The target is a ferritin-like diiron domain-containing protein from Actinomycetota.

Target sequence: MSDDDKMDVEEVLRLLGRALPLQMRSAVLYTWAAGATTGVEYQAVGNKLEGFGNEELDDARRLVEKVVALGGDPTTSVATFDPIESGPAGFSRIIELEEEAAAALHAVIPASGQEPRSEALEHLMEHILMRKHEQIDFLQRVLRGS

Starting minibinder sequence: SEELEKIKEKIKLLKQELELVKSGAIDTDEGEELYIAIVFKALKLAEALEPYIEGDNEEKIRKMTLEEFIDYLEEIVANQ

Modelled complex:
């Protein structure tokens, strides 16, 4: 196995250390936004956002597990965000924040290498990215139709 | 006014869209997206009708279903 095939564990852990606070933010921001909805928005918008928050929290746990499995110390930091407006402007802001988080996760993949554990790491990143983009796509479709 | 007549027609269209969603004729995922879009459109119409909405009704409005809310907006327009 060439050195180019091995996981750059130190770099992976550094990149995960940047991504994890953003992934924790994903769970927190959806949960916050779900709780902040009122009135006619609550049943449709609030419940949907709560579901997205639960998905992101589960994925955050998976990131923590991966950091530990690779021998790292997972950060307890959570990236901050300003209160999110209700309605279309709020959806647009969430998309921006989630695209930032997605970019940080995507950046991990080149450092993973081409060994068996590299495949597991890539699949985890791809799983989380796929879920985030399904959520982003949903928000964009609502914005397009409103 | 001509402004209120435009709002009245938009309310009529929203009611039609909501009935389509409720009928189950639209795929579940698309129906959910359309339902939320209807919510956003209704809130925009409420913003346009804000001068005619009494502030004392805020608590009642917060408890309305989407159907009740759209009917409420229709009533506001009809009483002008």
């Amino acid at each position: 196995m060439s050195d180019d095939d091995k996981m750059d564990v130190e770099e992976v852990l550094r990149l995960l250390g940047r991504a994890l606070p953003l992934q924790m933010r994903s769970a927190v921001l959806y949960t916050w936004a779900a709780g902040a909805t009122t009135g006619v928005e609550y049943q449709a918008v609030g419940n949907k956002l709560e579901g997205f928050g639960n998905e992101e929290l589960d994925d955050a746990r998976r990131l923590v597990e991966k950091v530990v499995a690779l021998g790292g110390d997972p950060t307890t930091s959570v990236a901050t965000f300003d209160p999110i407006e209700s309605g279309p402007a709020g959806f647009s802001r969430i998309i921006e924040l989630e695209e930032e988080a997605a970019a940080a996760l995507h950046a991990v993949i080149p450092a993973s290498g081409q060994e068996p554990r590299s495949e597991a790491l890539e699949h985890l990143m791809e799983h989380i990215l796929m879920r985030k983009h399904e959520q982003i796509d949903f928000l964009q479709r609502v914005l397009r139709g409103s | 006014s001509e402004e209120l007549e435009k709002i009245k027609e938009k309310i009529k269209l929203l009611k039609q869209e909501l009935e389509l969603v409720k009928s189950g004729a639209i795929d579940t995922d698309e129906g959910e997206e359309l339902y939320i879009a209807i919510v956003f459109k209704a809130l925009k119409l409420a913003e346009a009708l804000e001068p005619y909405i009494e502030g004392d009704n805020e608590e009642k409005i917060r408890k309305m279903t989407l159907e009740e809310f759209i009917d409420y907006l229709e009533e506001i327009v009809a009483n002008q």

All structures and binding effects here are model predictions, and experiments might show something different.

## Candidate 1

I36V and A37R alter the binder's second helix. Ile36 lies against the target's Ala44, Val45, Phe91, Phe138 and Val142, while Ala37 touches target Ser146. The pair is predicted to be damaging. No reliable binding pose emerges, and the effect of trimming a hydrophobic side chain cannot be separated from that of adding a charged one.

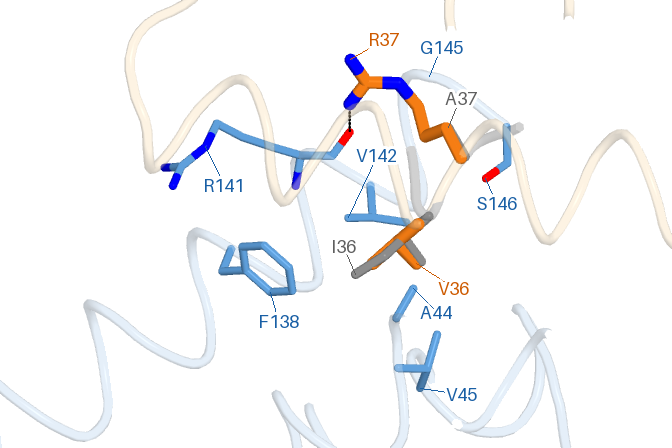
I36V and A37R near target Val45, Phe138, Val142 and Ser146, with old side chains gray, new ones orange and target residues blue. In every panel, a dashed line is a polar contact in that particular model; the description keeps to bonds found in a majority of the models.

## Candidate 2

A37L, made on the starting design, enlarges the alanine beside target Ser146. The result is a far poorer predicted binder, with no dependable placement on the target. Leucine's branched, nonpolar side chain may fit badly against this polar end of the target chain.

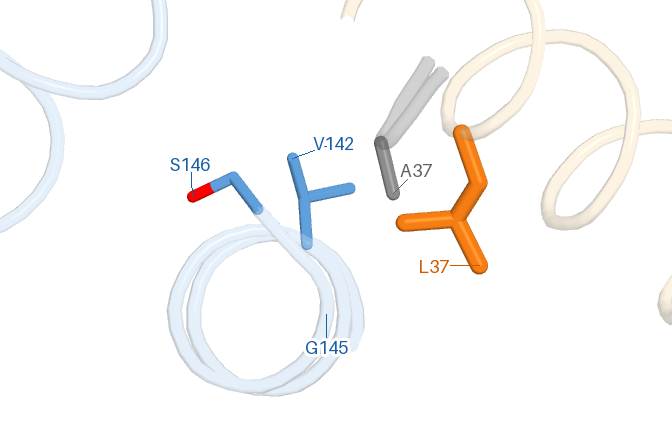
A37L beside target Val142, Gly145 and Ser146.

## Candidate 3

F69V replaces a ring in the binder's fourth helix that rests on target Val40. It is predicted to be severely damaging, leaving the complex uncertain. Valine probably cannot reach as far, and may also support the binder's own core less well.

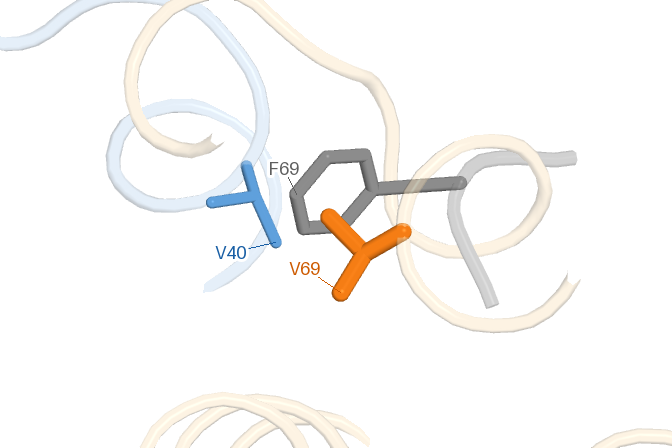
F69V with target Val40.

## Candidate 4

I36R puts a charge where isoleucine meets the target's hydrophobic patch around Val45 and Phe138, and F69W enlarges the ring touching target Val40. This is a much poorer predicted binder, without a convincing pose. Burying arginine is probably costly, though either edit could contribute.

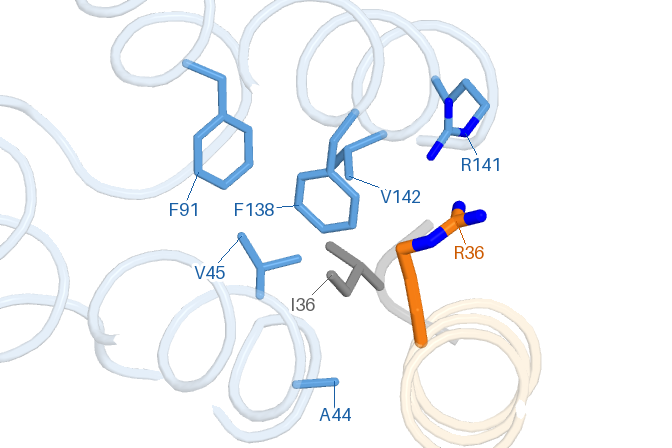
I36R among target Val45, Phe91, Phe138 and Val142.

## Candidate 5

K41Y replaces a lysine lying against target Ser146, while R62K changes a third-helix arginine that only grazes target Gly39. Together they are predicted to be highly damaging. The binder has no clear docking position, a loss these modest contacts do not explain.

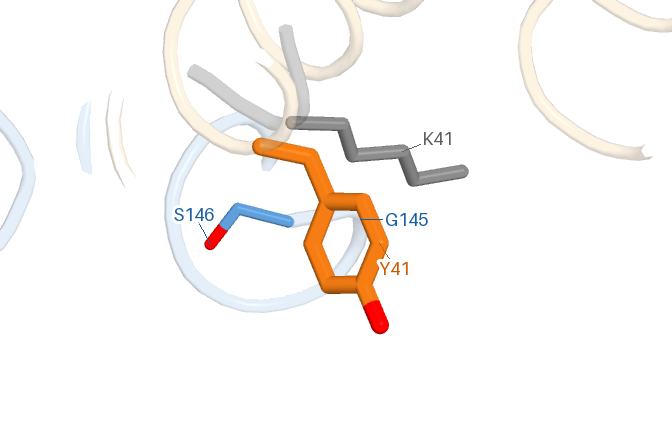
K41Y near target Gly145 and Ser146.

## Candidate 6

V39N introduces an amide where the binder's second helix meets target Val40 and Glu41. It gives a poorer predicted binder whose placement is unresolved. Asparagine would likely shed water against target Val40 without gaining hydrogen bonds in return.

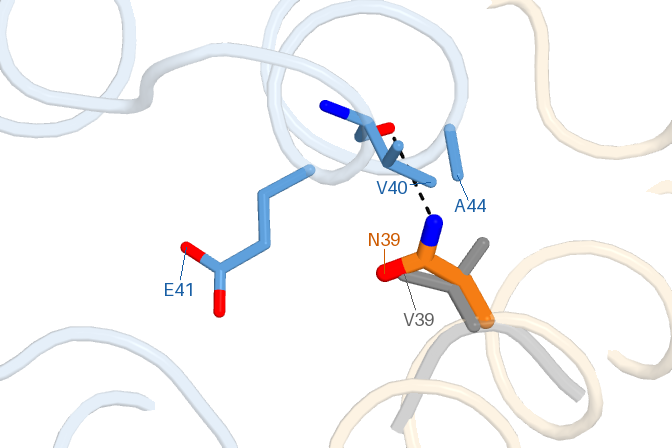
V39N with target Val40, Glu41 and Ala44.

## Candidate 7

I36N swaps the isoleucine facing the target's hydrophobic patch for a polar residue of roughly similar size. The edit is predicted to be very damaging. No trustworthy pose remains, suggesting that this patch needs a nonpolar partner.

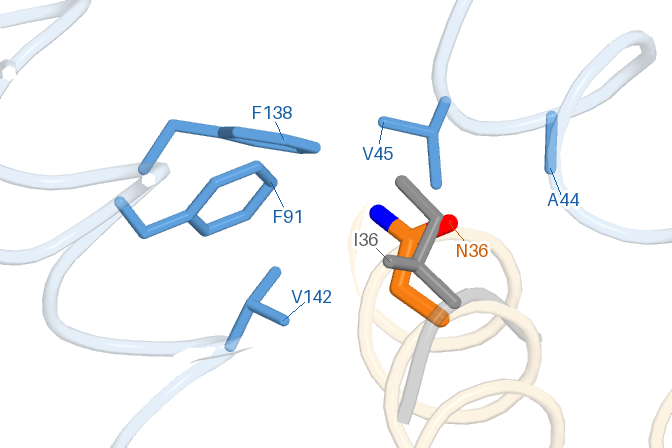
I36N overlaid on the earlier pose, near target Val45, Phe91, Phe138 and Val142.

## Candidate 8

E32Q neutralizes a second-helix glutamate that forms a salt bridge with target Lys48. It is predicted to be tolerated, making little difference, and is not carried forward. Binder Gln32 leans on target Phe138, while binder Asp29 takes over the bridge to Lys48, which may offset the loss.

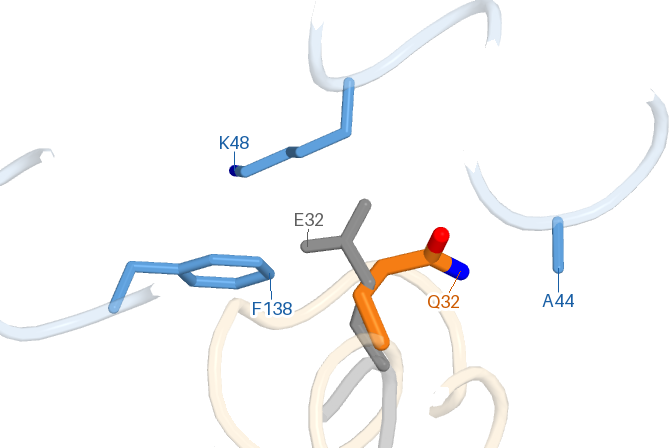
E32Q with target Ala44, Lys48 and Phe138.

## Candidate 9

I36V, now alone, removes one carbon from the side chain contacting the target's hydrophobic patch. It makes a far poorer predicted binder with no settled pose, so isoleucine's full reach seems to matter. The setback exceeds that of candidate 1, hinting that A37R softens it, though no contacts show how.

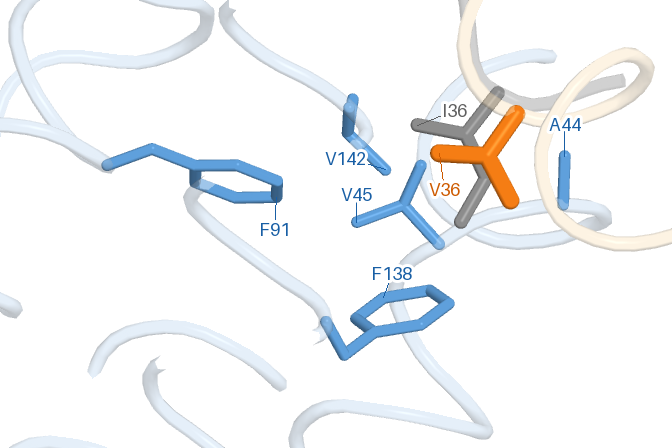
I36V among target Ala44, Val45, Phe91, Phe138 and Val142.

## Candidate 10

E33W replaces a second-helix glutamate that touches target Phe138, Arg141 and Val142 and pairs with the arginine's charge. The edit is predicted to be advantageous, and this becomes the best design so far. Binder Trp33 keeps those neighbors without the salt bridge. Its broad ring probably covers the nonpolar surface better and may interact favorably with the arginine.

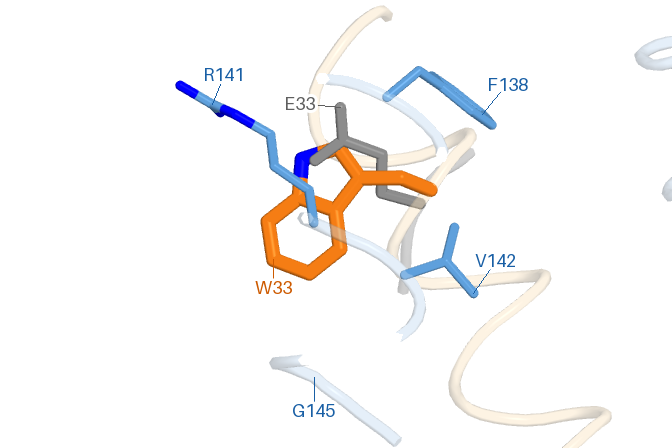
E33W beside target Phe138, Arg141 and Val142.

## Candidate 11

With E33W in place, F69W enlarges the binder ring resting on target Val40. The candidate is a poorer predicted binder than the best design so far. Binder Trp69 makes no lasting contact with the target. Since valine also loses here, phenylalanine's particular size and shape appear to matter.

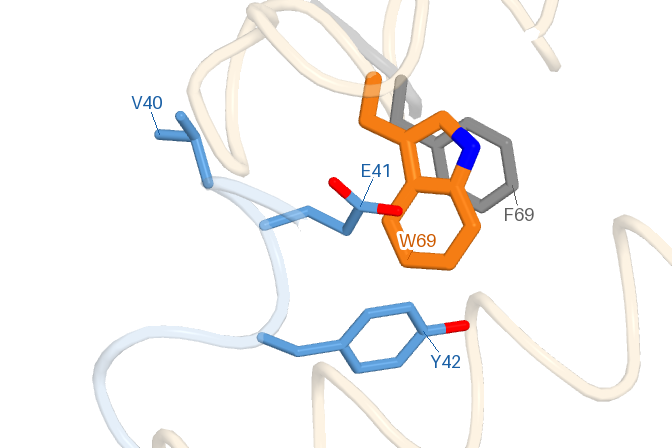
F69W near target Val40, Glu41 and Tyr42.

## Candidate 12

F40I removes a second-helix ring that contacts target Gly87, Pro88, Phe91, Val142 and Ser146. This is predicted to be severely damaging, and the binder cannot be placed reliably. A shorter, branched side chain probably cannot span the same surface.

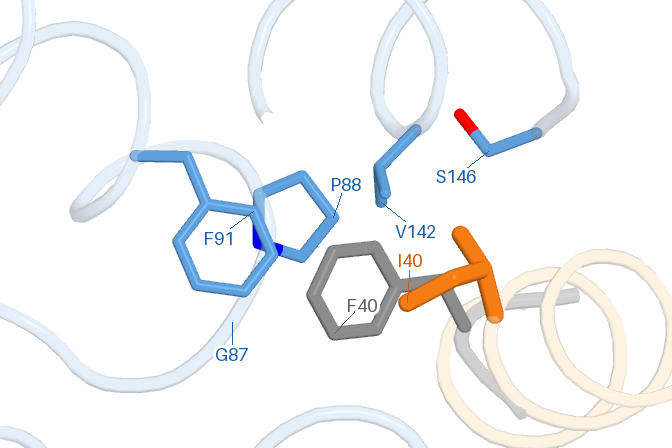
F40I with target Gly87, Pro88, Phe91 and Val142.

## Candidate 13

E32N shortens and neutralizes the glutamate that bridges to target Lys48 and now also touches target Phe138. F40R replaces the ring beside target Pro88 and Phe91. A much poorer predicted binder results, lacking a credible pose. Charge in a largely nonpolar site is a plausible cause, but neither edit is tested alone.

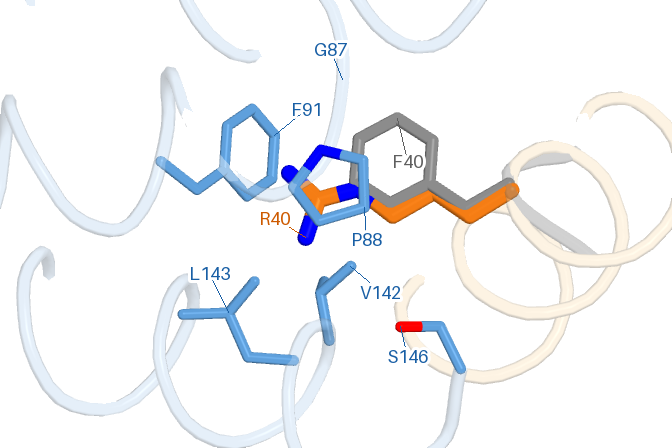
F40R overlaid on the earlier pose, near target Pro88, Phe91 and Val142.

## Candidate 14

I36Y puts a large ring where isoleucine meets target Val45, Phe91, Phe138 and Val142. It is predicted to be highly damaging, with no well-defined complex. Smaller, polar and larger replacements all lose, which suggests a site closely matched to isoleucine.

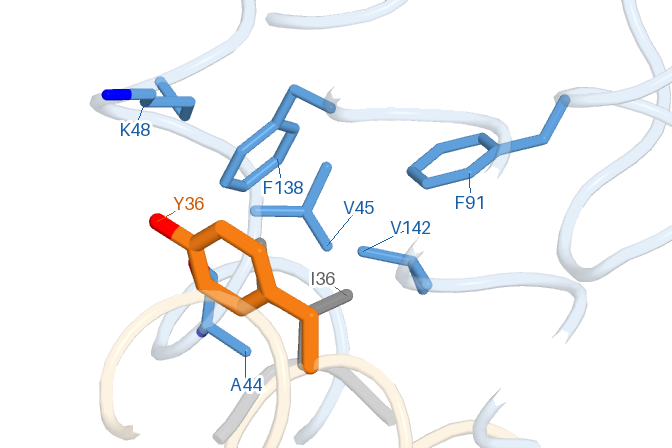
I36Y among target Val45, Phe91, Phe138 and Val142.

## Candidate 15

F40Y adds a hydroxyl to the ring beside target Pro88 and Phe91. K41L removes a lysine that touches target Ser146 and now hydrogen-bonds to the backbone of target Gly145. The combination is a better predicted binder, and both edits join E33W in the best design so far.

Binder Tyr40 hydrogen-bonds to target Glu41 and gains contact with target Val45, leaving Gly87 and Phe91 but keeping Pro88, Val142 and Ser146. Binder Leu41 has no persistent target contact. The new hydrogen bond may explain the gain, although leucine could also help by stabilizing the helix.

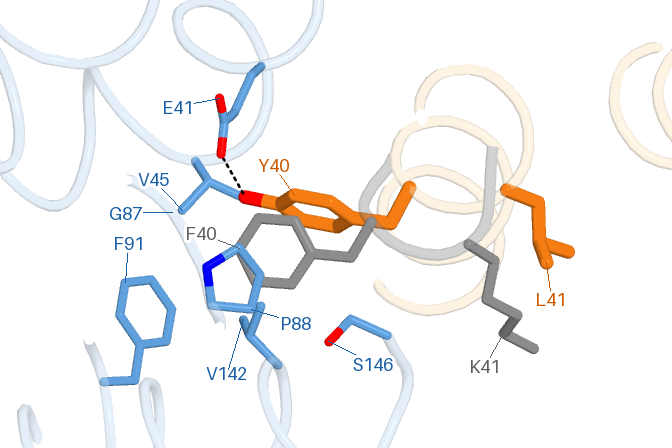
F40Y and K41L with target Glu41, Val45, Pro88 and Val142.

## Candidate 16

W33Y puts a smaller aromatic in place of the tryptophan covering target Phe138, Arg141 and Val142. It is predicted to be advantageous and is carried forward. Binder Tyr33 keeps the same partners, while binder Val39 loses target Ala44 and binder Tyr40 loses target Ser146. Tyrosine may sit more comfortably, but the contacts do not explain the gain.

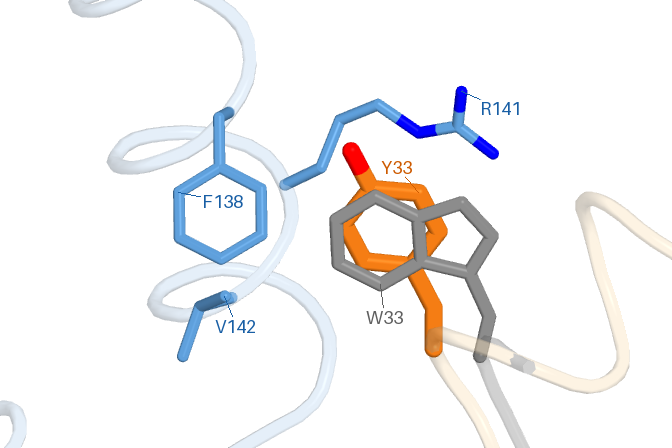
W33Y beside target Phe138, Arg141 and Val142.

## Candidate 17

Y33I removes the ring lying on target Phe138, Arg141 and Val142. M64Q changes a binder loop residue whose backbone hydrogen-bonds to target Gln43. This candidate is a far poorer predicted binder, and its pose is uncertain. Losing the flat aromatic face may be responsible, though glutamine could also disturb the loop.

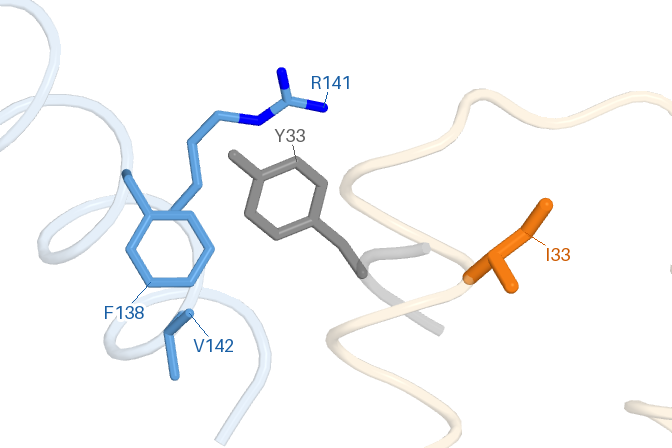
Y33I overlaid on the earlier pose, with target Phe138, Arg141 and Val142.

## Candidate 18

A37V adds branching to an alanine that now just brushes target Gly145. The edit is predicted to be very damaging.

Binder Val37 rests against that glycine. The binder's Tyr33 gains a hydrogen bond to the backbone of target Arg141, its Val39 reaches target Ala44, and its Tyr40 reaches target Gly87. However, binder Asp29 loses a salt bridge to target Arg141, and binder Tyr33 and Leu66 part from target Phe138 and Val40, respectively. Valine seems to shift the binder, trading valuable contacts for less useful ones.

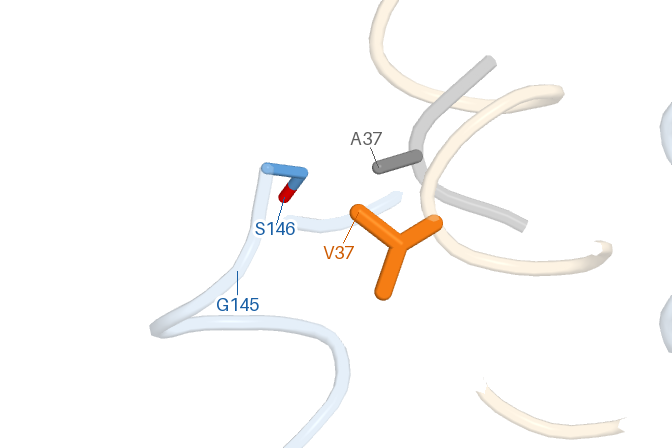
A37V beside target Gly145 and Ser146.

## Candidate 19

V39L and F69Q change binder residues that both touch target Val40, lengthening one and making the other polar. The outcome is a much poorer predicted binder with no reliable pose, and neither edit is kept. Either could disrupt the nonpolar packing around the target's valine.

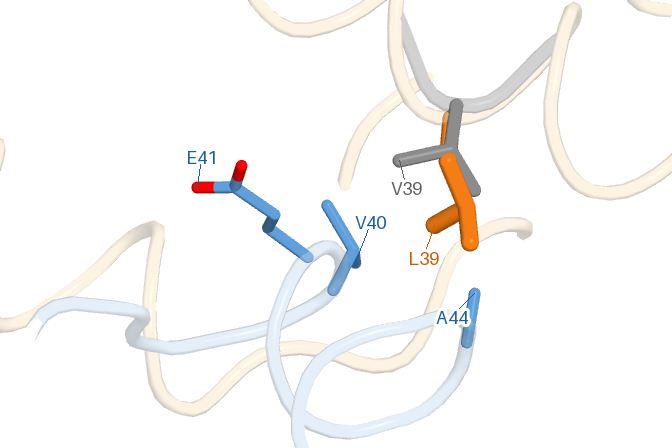
V39L overlaid on the earlier pose, near target Val40, Glu41 and Ala44.

## The resulting design

The overall best is candidate 16, a far better predicted binder than the start, with a confidently modelled interface. Its net edits are E33Y, F40Y and K41L.

Final sequence: SEELEKIKEKIKLLKQELELVKSGAIDTDEGEYLYIAIVYLALKLAEALEPYIEGDNEEKIRKMTLEEFIDYLEEIVANQ

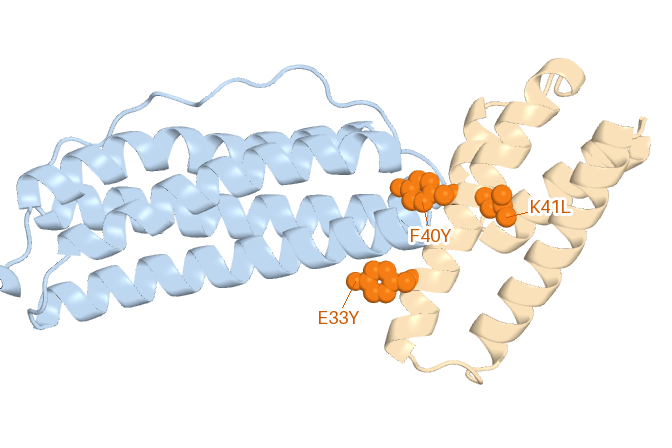
The final complex, with the target pale blue, the binder pale orange and the side chains changed by E33Y, F40Y and K41L as orange spheres.

## What the target wants

The predictions favor an interface carried by the binder's second helix, with Ile36 fitted against target Val45, Phe138 and Val142 and an aromatic residue on either side. At binder position 33, tyrosine does best against target Phe138, Arg141 and Val142, followed by tryptophan. Position 40 favors a ring near target Pro88, and tyrosine, tested only alongside K41L, adds a hydrogen bond to target Glu41.

The binder's Val39, Leu43, Leu66 and Phe69 form a nonpolar cluster around target Val40. Its Asp29 and Glu32 pair with target Arg141 and Lys48, respectively, although position 32 tolerates glutamine.

The predictions argue against replacing binder Ile36, removing the ring at 40, resizing Phe69, making position 39 polar, or putting leucine or valine at 37, where alanine appears to matter despite its slight contact with the target.